Interviewer: A target phenylalanine lies where this 65-residue minibinder's third helix and lone strand converge. The target is the lipopolysaccharide export protein LptA from Snodgrassella: MHAWALASDRHQPIQIEADQGSLDKQNQTTVFSGNVQMRQGSMYMNAARVTAHKDNSGNQTIIADGKPAKFGQKLDKDGMVTGQGNNVHYESQSGIVTITGNAQINRGGDMARGGVIVYNTNTEVYTVKSAPKERVHVIIQPQQKKK

The starting binder is: SPNMTMSEQYQYLERRLRESPDGKEEIRRVLREEPDKHNPFLWQSLIFKLIMEDDMEGIEIRVKQ

Co-folded model of the target and the binder:
Amino acid sequence: MHAWALASDRHQPIQIEADQGSLDKQNQTTVFSGNVQMRQGSMYMNAARVTAHKDNSGNQTIIADGKPAKFGQKLDKDGMVTGQGNNVHYESQSGIVTITGNAQINRGGDMARGGVIVYNTNTEVYTVKSAPKERVHVIIQPQQKKK
Amino acid sequence: SPNMTMSEQYQYLERRLRESPDGKEEIRRVLREEPDKHNPFLWQSLIFKLIMEDDMEGIEIRVKQ
């Protein structure tokens, strides 16, 4: 399969900007803080702070904090995937992303919003949970093409 | 590929990094040539792996302080 039509992000430079950064090899921790912007073409993560930590088993935890933290990428066929929340927590071992604090994901016109969104990157299944005293909001666009 | 989950892809590349002299270049190639096949989270995790290995080839980092 040839992938040249799948993403305009190929061969684009990876760029990271921040007000501060630190690398602690003994503790296997990298921190960027202050207007953090990570990008490659259309793929991005913007936050007030991004922390990456690797444990002894090889599991990497990445935490983005912001007002909100925002991430996304352009899809080659239609639209974008974007998400946001005040805290975005990813664990590489499980492939689970947990978005907390006014969590929202938009994909191809579909939208999910709640206090917490748990996204399983392996199955691409979203679970949306309310914050205390809030209800879950899900919008699915009826114009989705079928294959 | 339909044969590997994102977690399995991360674990494969992490093992290659630990066990092969070509592991860094394999991760660089994946980032350069296959970004559209990953979500932003696998993408970030591979970037931070390279940073931890002091491999800044292809990664521009600008810190004001």

How do they fit together?

Designer: That residue is target Phe32. The helix lies across a largely hydrophobic surface, while the strand pairs with target Ile14 through Ala18. Every structure and outcome here is predicted, with no binding measurements involved. Each candidate edits the parent, the best binder so far.

Interviewer: In the helix, binder Phe41 touches target Phe71, Val88, Tyr90 and Val97. In the strand, Ile61 touches target Ile16 and Phe32. What happens with Phe41 to Trp plus Ile61 to Leu?

Designer: Predicted binding gets far weaker, and no reliable complex emerges. Tryptophan may be too bulky, but either edit could be responsible.

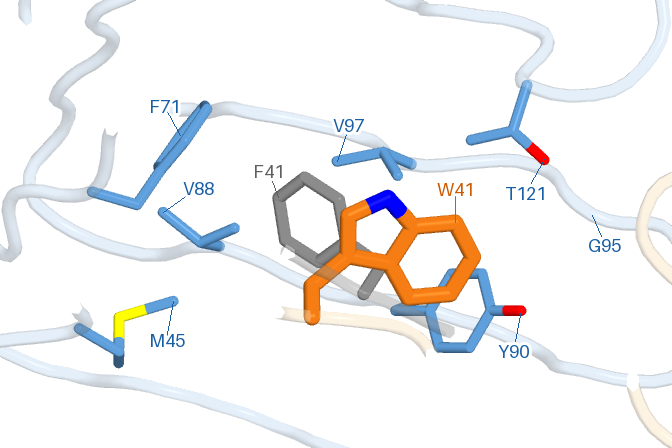
Phe41 to Trp is overlaid on the parent's pose near target Phe71 and Tyr90, with the old side chain gray, the new orange and target residues blue. Dashes in these pictures mark polar contacts in a single prediction; the text goes by what most predictions agree on, which may be fewer bonds.

Interviewer: In that same pocket, does Phe41 to Val alone help or hurt?

Designer: It hurts badly in the prediction, leaving the binder's placement uncertain. Valine is hydrophobic too, but probably too short to fill the pocket.

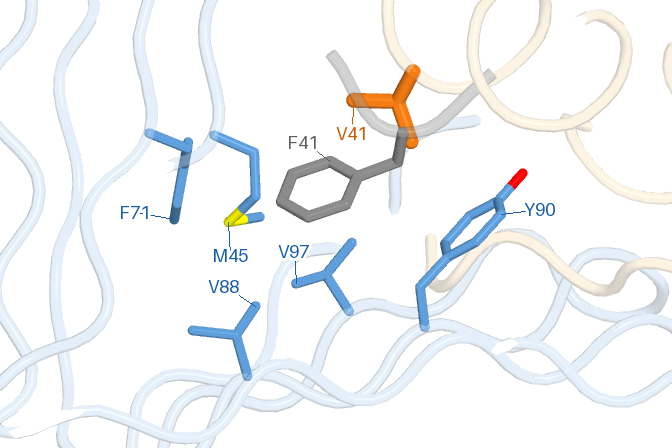
Phe41 to Val is overlaid on the parent's pose near target Phe71, Val88 and Val97.

Interviewer: Binder Ser45, in the same helix, hydrogen-bonds through its backbone to target Gln60. Will LptA be bound less tightly after Ser45 to Gln?

Designer: Yes, far less tightly, as modelled. No dependable arrangement appears, though I suspect glutamine lacks room there.

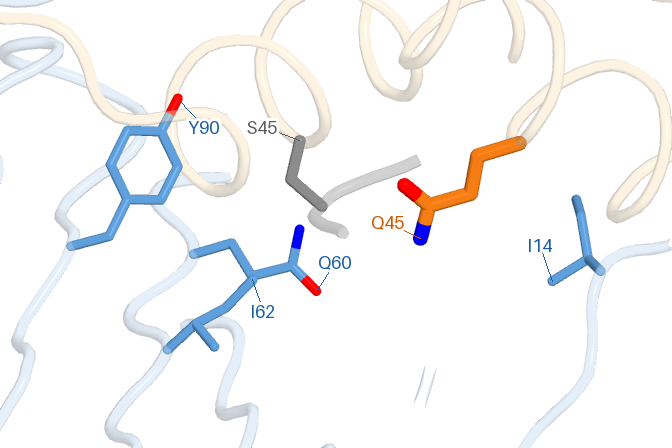
Ser45 to Gln is overlaid on the parent's pose near target Gln60, Ile62 and Tyr90.

Interviewer: Its neighbor Gln44 rests against target Met38, Met45 and Ile62. Does Gln44 to Met weaken binding?

Designer: No, it strengthens predicted binding, and this becomes the parent. Methionine meets the same residues, probably suiting their hydrophobic surfaces better than a polar amide. Binder Tyr10 and Glu14 also settle against target Gly58.

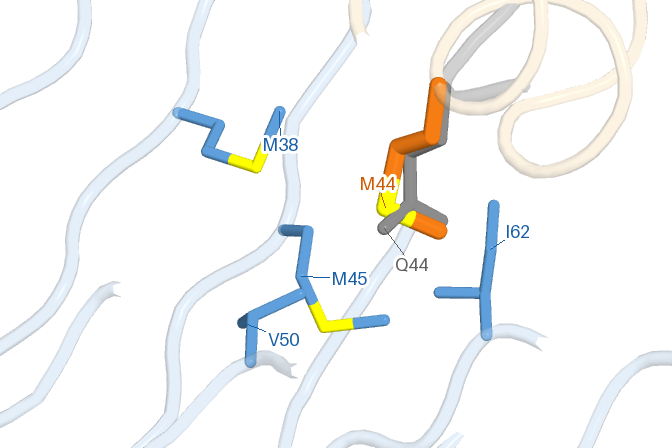
Gln44 to Met is shown with target Met38, Met45 and Ile62.

Interviewer: Binder Glu33, in the second helix, now touches target His11. How does Glu33 to Leu compare with the parent?

Designer: It is predicted to bind more weakly. Leucine only grazes target Asp9, binder Pro35 loses that contact, and binder Arg32 loses its backbone bond to target His11. This polar loop may offer leucine little.

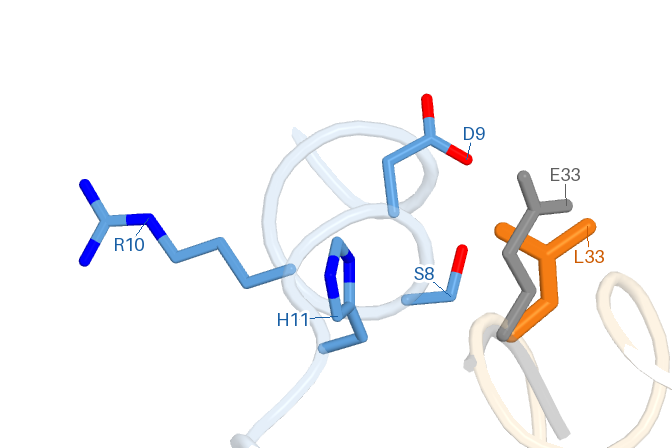
Glu33 to Leu is shown with target Asp9, Arg10 and His11.

Interviewer: Binder loop residue Asn39 brushes target Met43, Gln73 and Thr121, while strand residue Ile59 contacts target Ile14. What happens with Asn39 to His plus Ile59 to Ala?

Designer: Computed binding gets much weaker, with no trustworthy placement. Alanine may strip away hydrophobic support for the strand, but the edits' effects can't be separated.

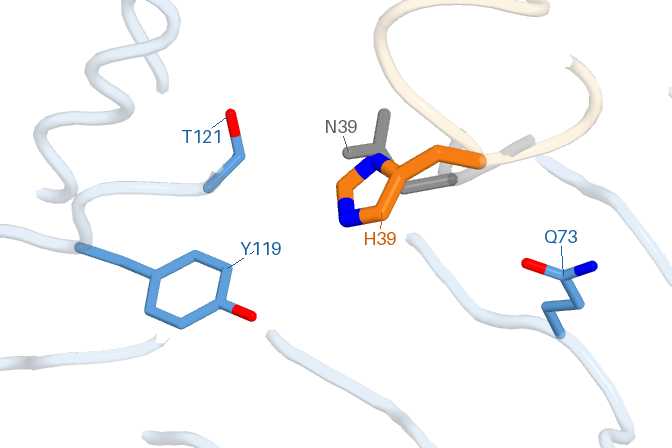
Asn39 to His is shown with target Gln73, Tyr119 and Thr121.

Interviewer: Binder Asp36, in the second helix, sits near the similarly charged target Asp76. Does Asp36 to Phe help or hurt?

Designer: It hurts predicted binding. The ring meets target Arg10 and salt bridges form elsewhere, but packing against target Gly58 and the bond from binder Ser45 to target Gln60 disappear. Those losses may outweigh any relief from repulsion.

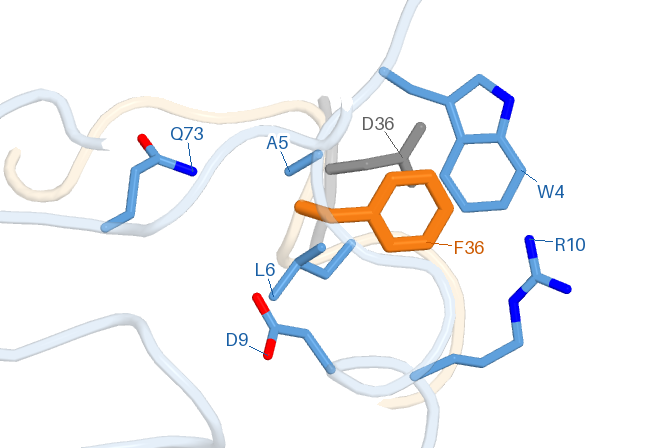
Asp36 to Phe is shown with target Asp9, Arg10 and Gln73.

Interviewer: Binder Ile59 leans on target Ile14, and the terminal Gln65 pairs backbones with target Asp19. Will LptA be held less tightly after Ile59 to Tyr plus Gln65 to Arg?

Designer: Yes, less tightly, by prediction. Tyrosine keeps the contact, but arginine finds no lasting partner, and the first helix loses its hold on target Gly58. Neither edit can be blamed alone.

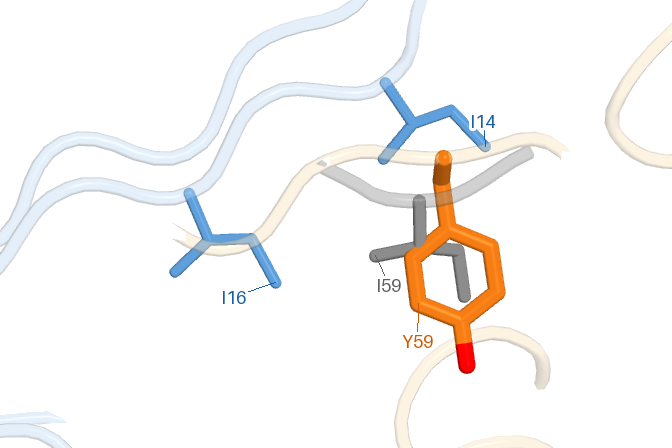
Ile59 to Tyr is shown with target Ile14 and Ile16.

Interviewer: Binder Arg32, in the second helix, lies against target His11 and bonds to its backbone. Does Arg32 to Glu weaken binding?

Designer: Yes, it is expected to. Glutamate merely skims target Arg10, His11 and Gln40, and the backbone bond goes. Reversing the charge may unsettle the fit against this loop.

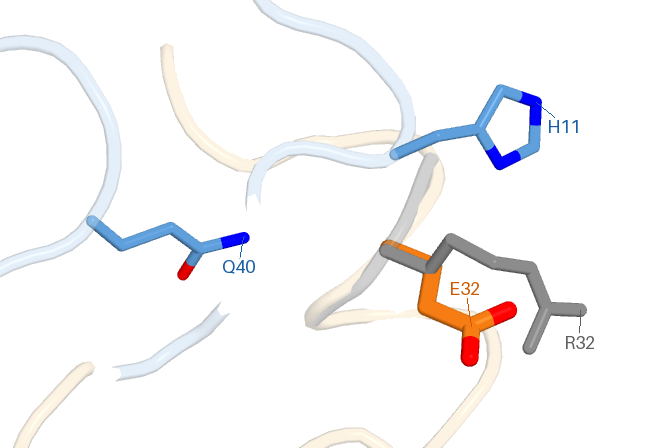
Arg32 to Glu is shown with target His11 and Gln40.

Interviewer: Binder Phe41 occupies its hydrophobic pocket, and Lys49, further along the helix, touches target Lys54 and Gln60. How does Phe41 to Gln plus Lys49 to Asn compare?

Designer: It is modelled as binding far more weakly than the parent, without a convincing complex. Burying a polar amide in that pocket is a plausible cause, though asparagine could contribute.

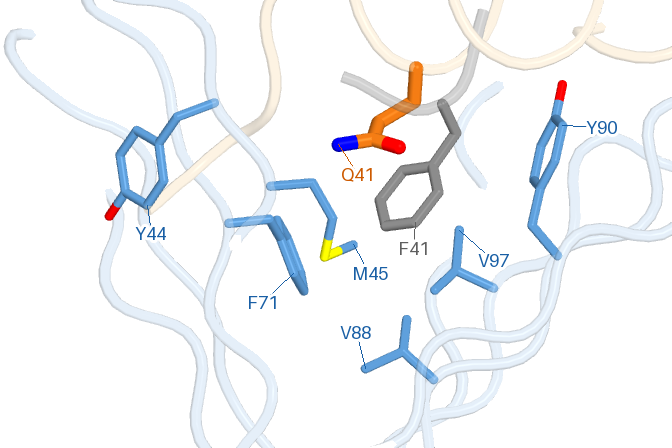
Phe41 to Gln is overlaid on the parent's pose near target Phe71, Val88 and Tyr90.

Interviewer: Binder His38, in a loop, bonds through its backbone to target Gln73, and Lys49 puts positive charge beside target Lys54. What happens with His38 to Leu plus Lys49 to Leu?

Designer: Predicted binding improves, so both join Met44 in the parent. Leu38 keeps the backbone bond, and Leu49 rests against target Lys54, which gains a salt bridge to binder Glu14. Removing repulsion probably helps, although neither edit is assessed alone.

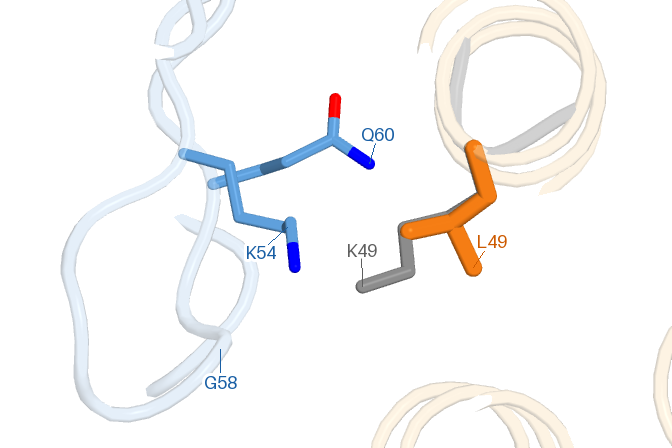
Lys49 to Leu is shown with target Lys54, Gly58 and Gln60.

Interviewer: Binder Glu60 pairs backbones with target Ile14 and Ile16 and hydrogen-bonds to target Gln15. Does Glu60 to Asp help or hurt?

Designer: Neither, in the prediction, so the parent stays. Aspartate still touches target Gln15, without that hydrogen bond. The strand pairing survives and presumably matters more.

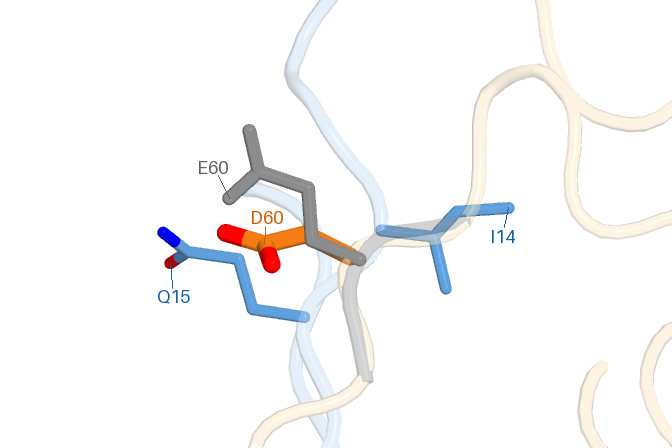
Glu60 to Asp is shown with target Ile14 and Gln15.

Interviewer: Along that strand, binder Val63 touches target Gln20. Will LptA be bound less tightly after Val63 to Ile?

Designer: No, about equally tightly, as computed. Isoleucine also reaches target Phe32, apparently adding too little to matter, so valine stays.

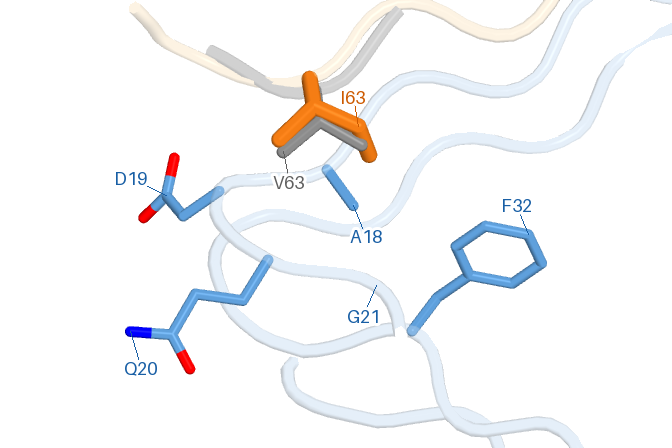
Val63 to Ile is shown with target Gln20 and Phe32.

Interviewer: In the third helix, binder Phe48 nestles among target Thr30, Phe32, Met38, Val50, Ala52 and Ile62. Binder Ile51 also meets target Phe32. Does Phe48 to Ser plus Ile51 to Glu weaken binding?

Designer: Yes, predicted binding drops. Serine hydrogen-bonds to target Gln60, and glutamate lies against target Thr30 and Phe32. Together they probably fail to replace the broad hydrophobic contact, but each one's share is unknown.

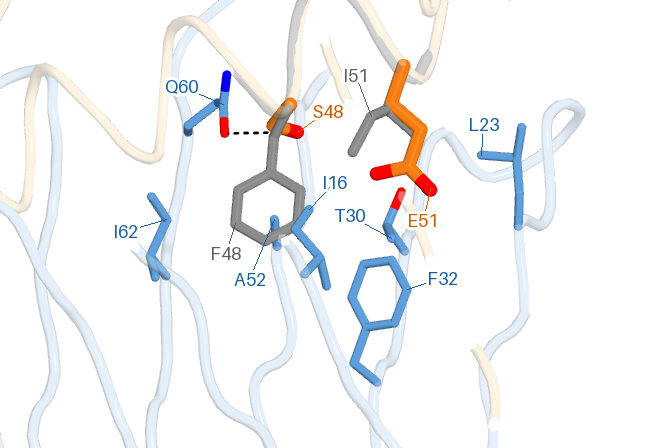
Phe48 to Ser and Ile51 to Glu are shown with target Thr30, Phe32 and Gln60.

Interviewer: Return to binder Ser45 and its backbone bond to target Gln60. How does Ser45 to Thr compare?

Designer: It is predicted to bind much as the parent does, and isn't kept. Threonine retains the bond and touches target Gln60, Ile62 and Tyr90. There seems to be room for an extra methyl group, though not for glutamine.

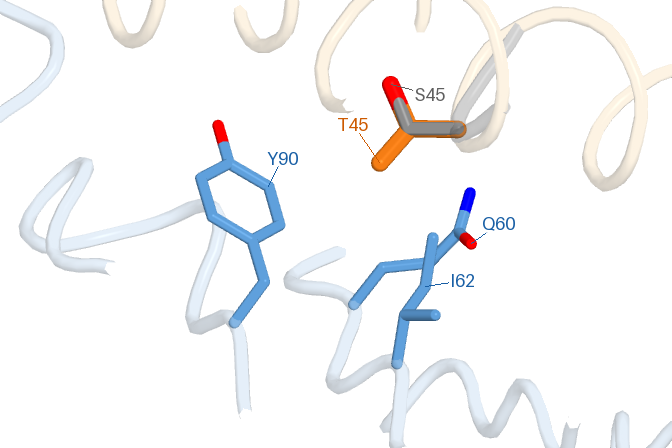
Ser45 to Thr is shown with target Gln60, Ile62 and Tyr90.

Interviewer: Binder Pro40 starts that helix against target Met43, Phe71, Gly72 and Gln73. What happens with Pro40 to Asn?

Designer: Very little; modelled binding is roughly unchanged, and proline stays. Asparagine hydrogen-bonds to the backbones of target Tyr44 and Gly72, perhaps offsetting some lost packing.

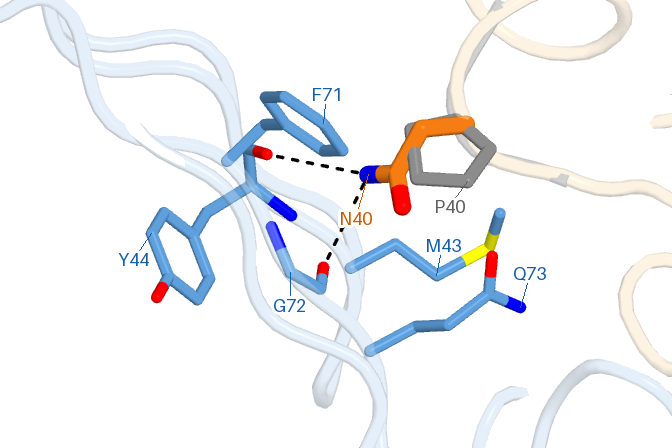
Pro40 to Asn is shown with target Tyr44, Phe71 and Gly72.

Interviewer: Binder Pro35, in the second helix, touches target Asp9, Arg10 and Gln40, while binder Glu60 pairs with the target strand. Does Pro35 to Arg plus Glu60 to Asp help or hurt?

Designer: Neither, by prediction, so the parent stands. Aspartate keeps the pairing. Arginine hydrogen-bonds to target Gln12 and meets target Gln40 and Met43, while binder Arg32 loses its backbone bond to target His11. These changes may cancel.

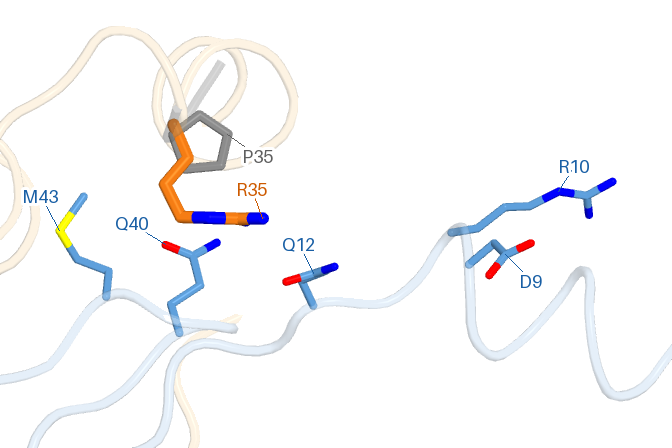
Pro35 to Arg is shown with target Gln12, Gln40 and Met43.

Interviewer: Binder Gln11, in the first helix, grazes target Gln93, and Lys64, just past the strand, pairs backbones with target Ala18. Will LptA be held less tightly after Gln11 to Asn plus Lys64 to Arg?

Designer: No, expected binding is about the same, and neither is kept. Both contacts persist, and arginine adds a salt bridge to target Asp19. The contacts don't explain why that brings no gain.

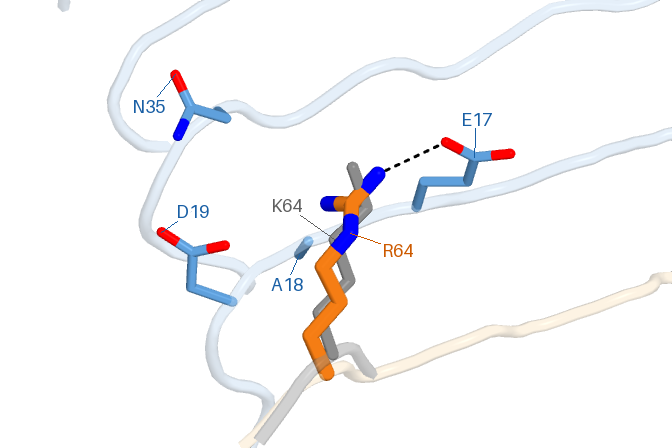
Lys64 to Arg is shown with target Glu17, Ala18 and Asp19.

Interviewer: Which design comes out best overall?

Designer: The one carrying Gln44 to Met, His38 to Leu and Lys49 to Leu. It is predicted to bind far better than the start, with a confidently modelled interface: SPNMTMSEQYQYLERRLRESPDGKEEIRRVLREEPDKLNPFLWMSLIFLLIMEDDMEGIEIRVKQ

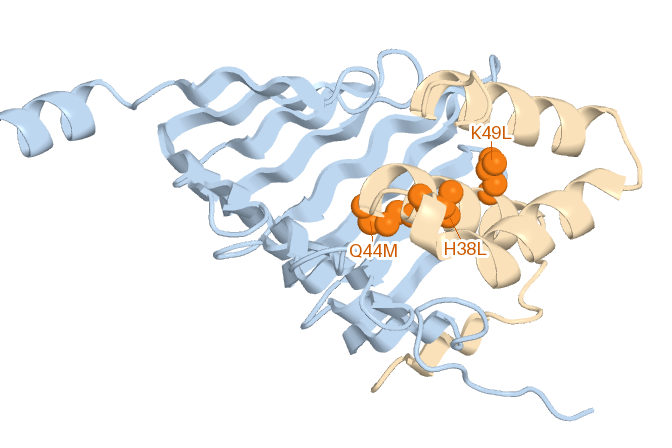
The whole final complex shows the target in pale blue and the binder in pale orange, with side chains that differ from the start as orange spheres.

Interviewer: So what does this target want from a binder?

Designer: The predictions favor a hydrophobic face on the binder's third helix: phenylalanine at 41, methionine at 44 and, judged together, Phe48 and Ile51, with something small at 45. They also favor leucines at 38 and 49 as a pair, which removes a positive charge beside target Lys54. The strand should keep its backbone pairing, and probably its isoleucines at 59 and 61, while conservative edits at 60, 63 and 64 make little difference.

They argue against shrinking binder Phe41, crowding position 45 or making the hydrophobic anchors polar. In the second helix, they prefer the charged Arg32, Glu33 and Asp36, so avoid reversing the first or making the other two hydrophobic.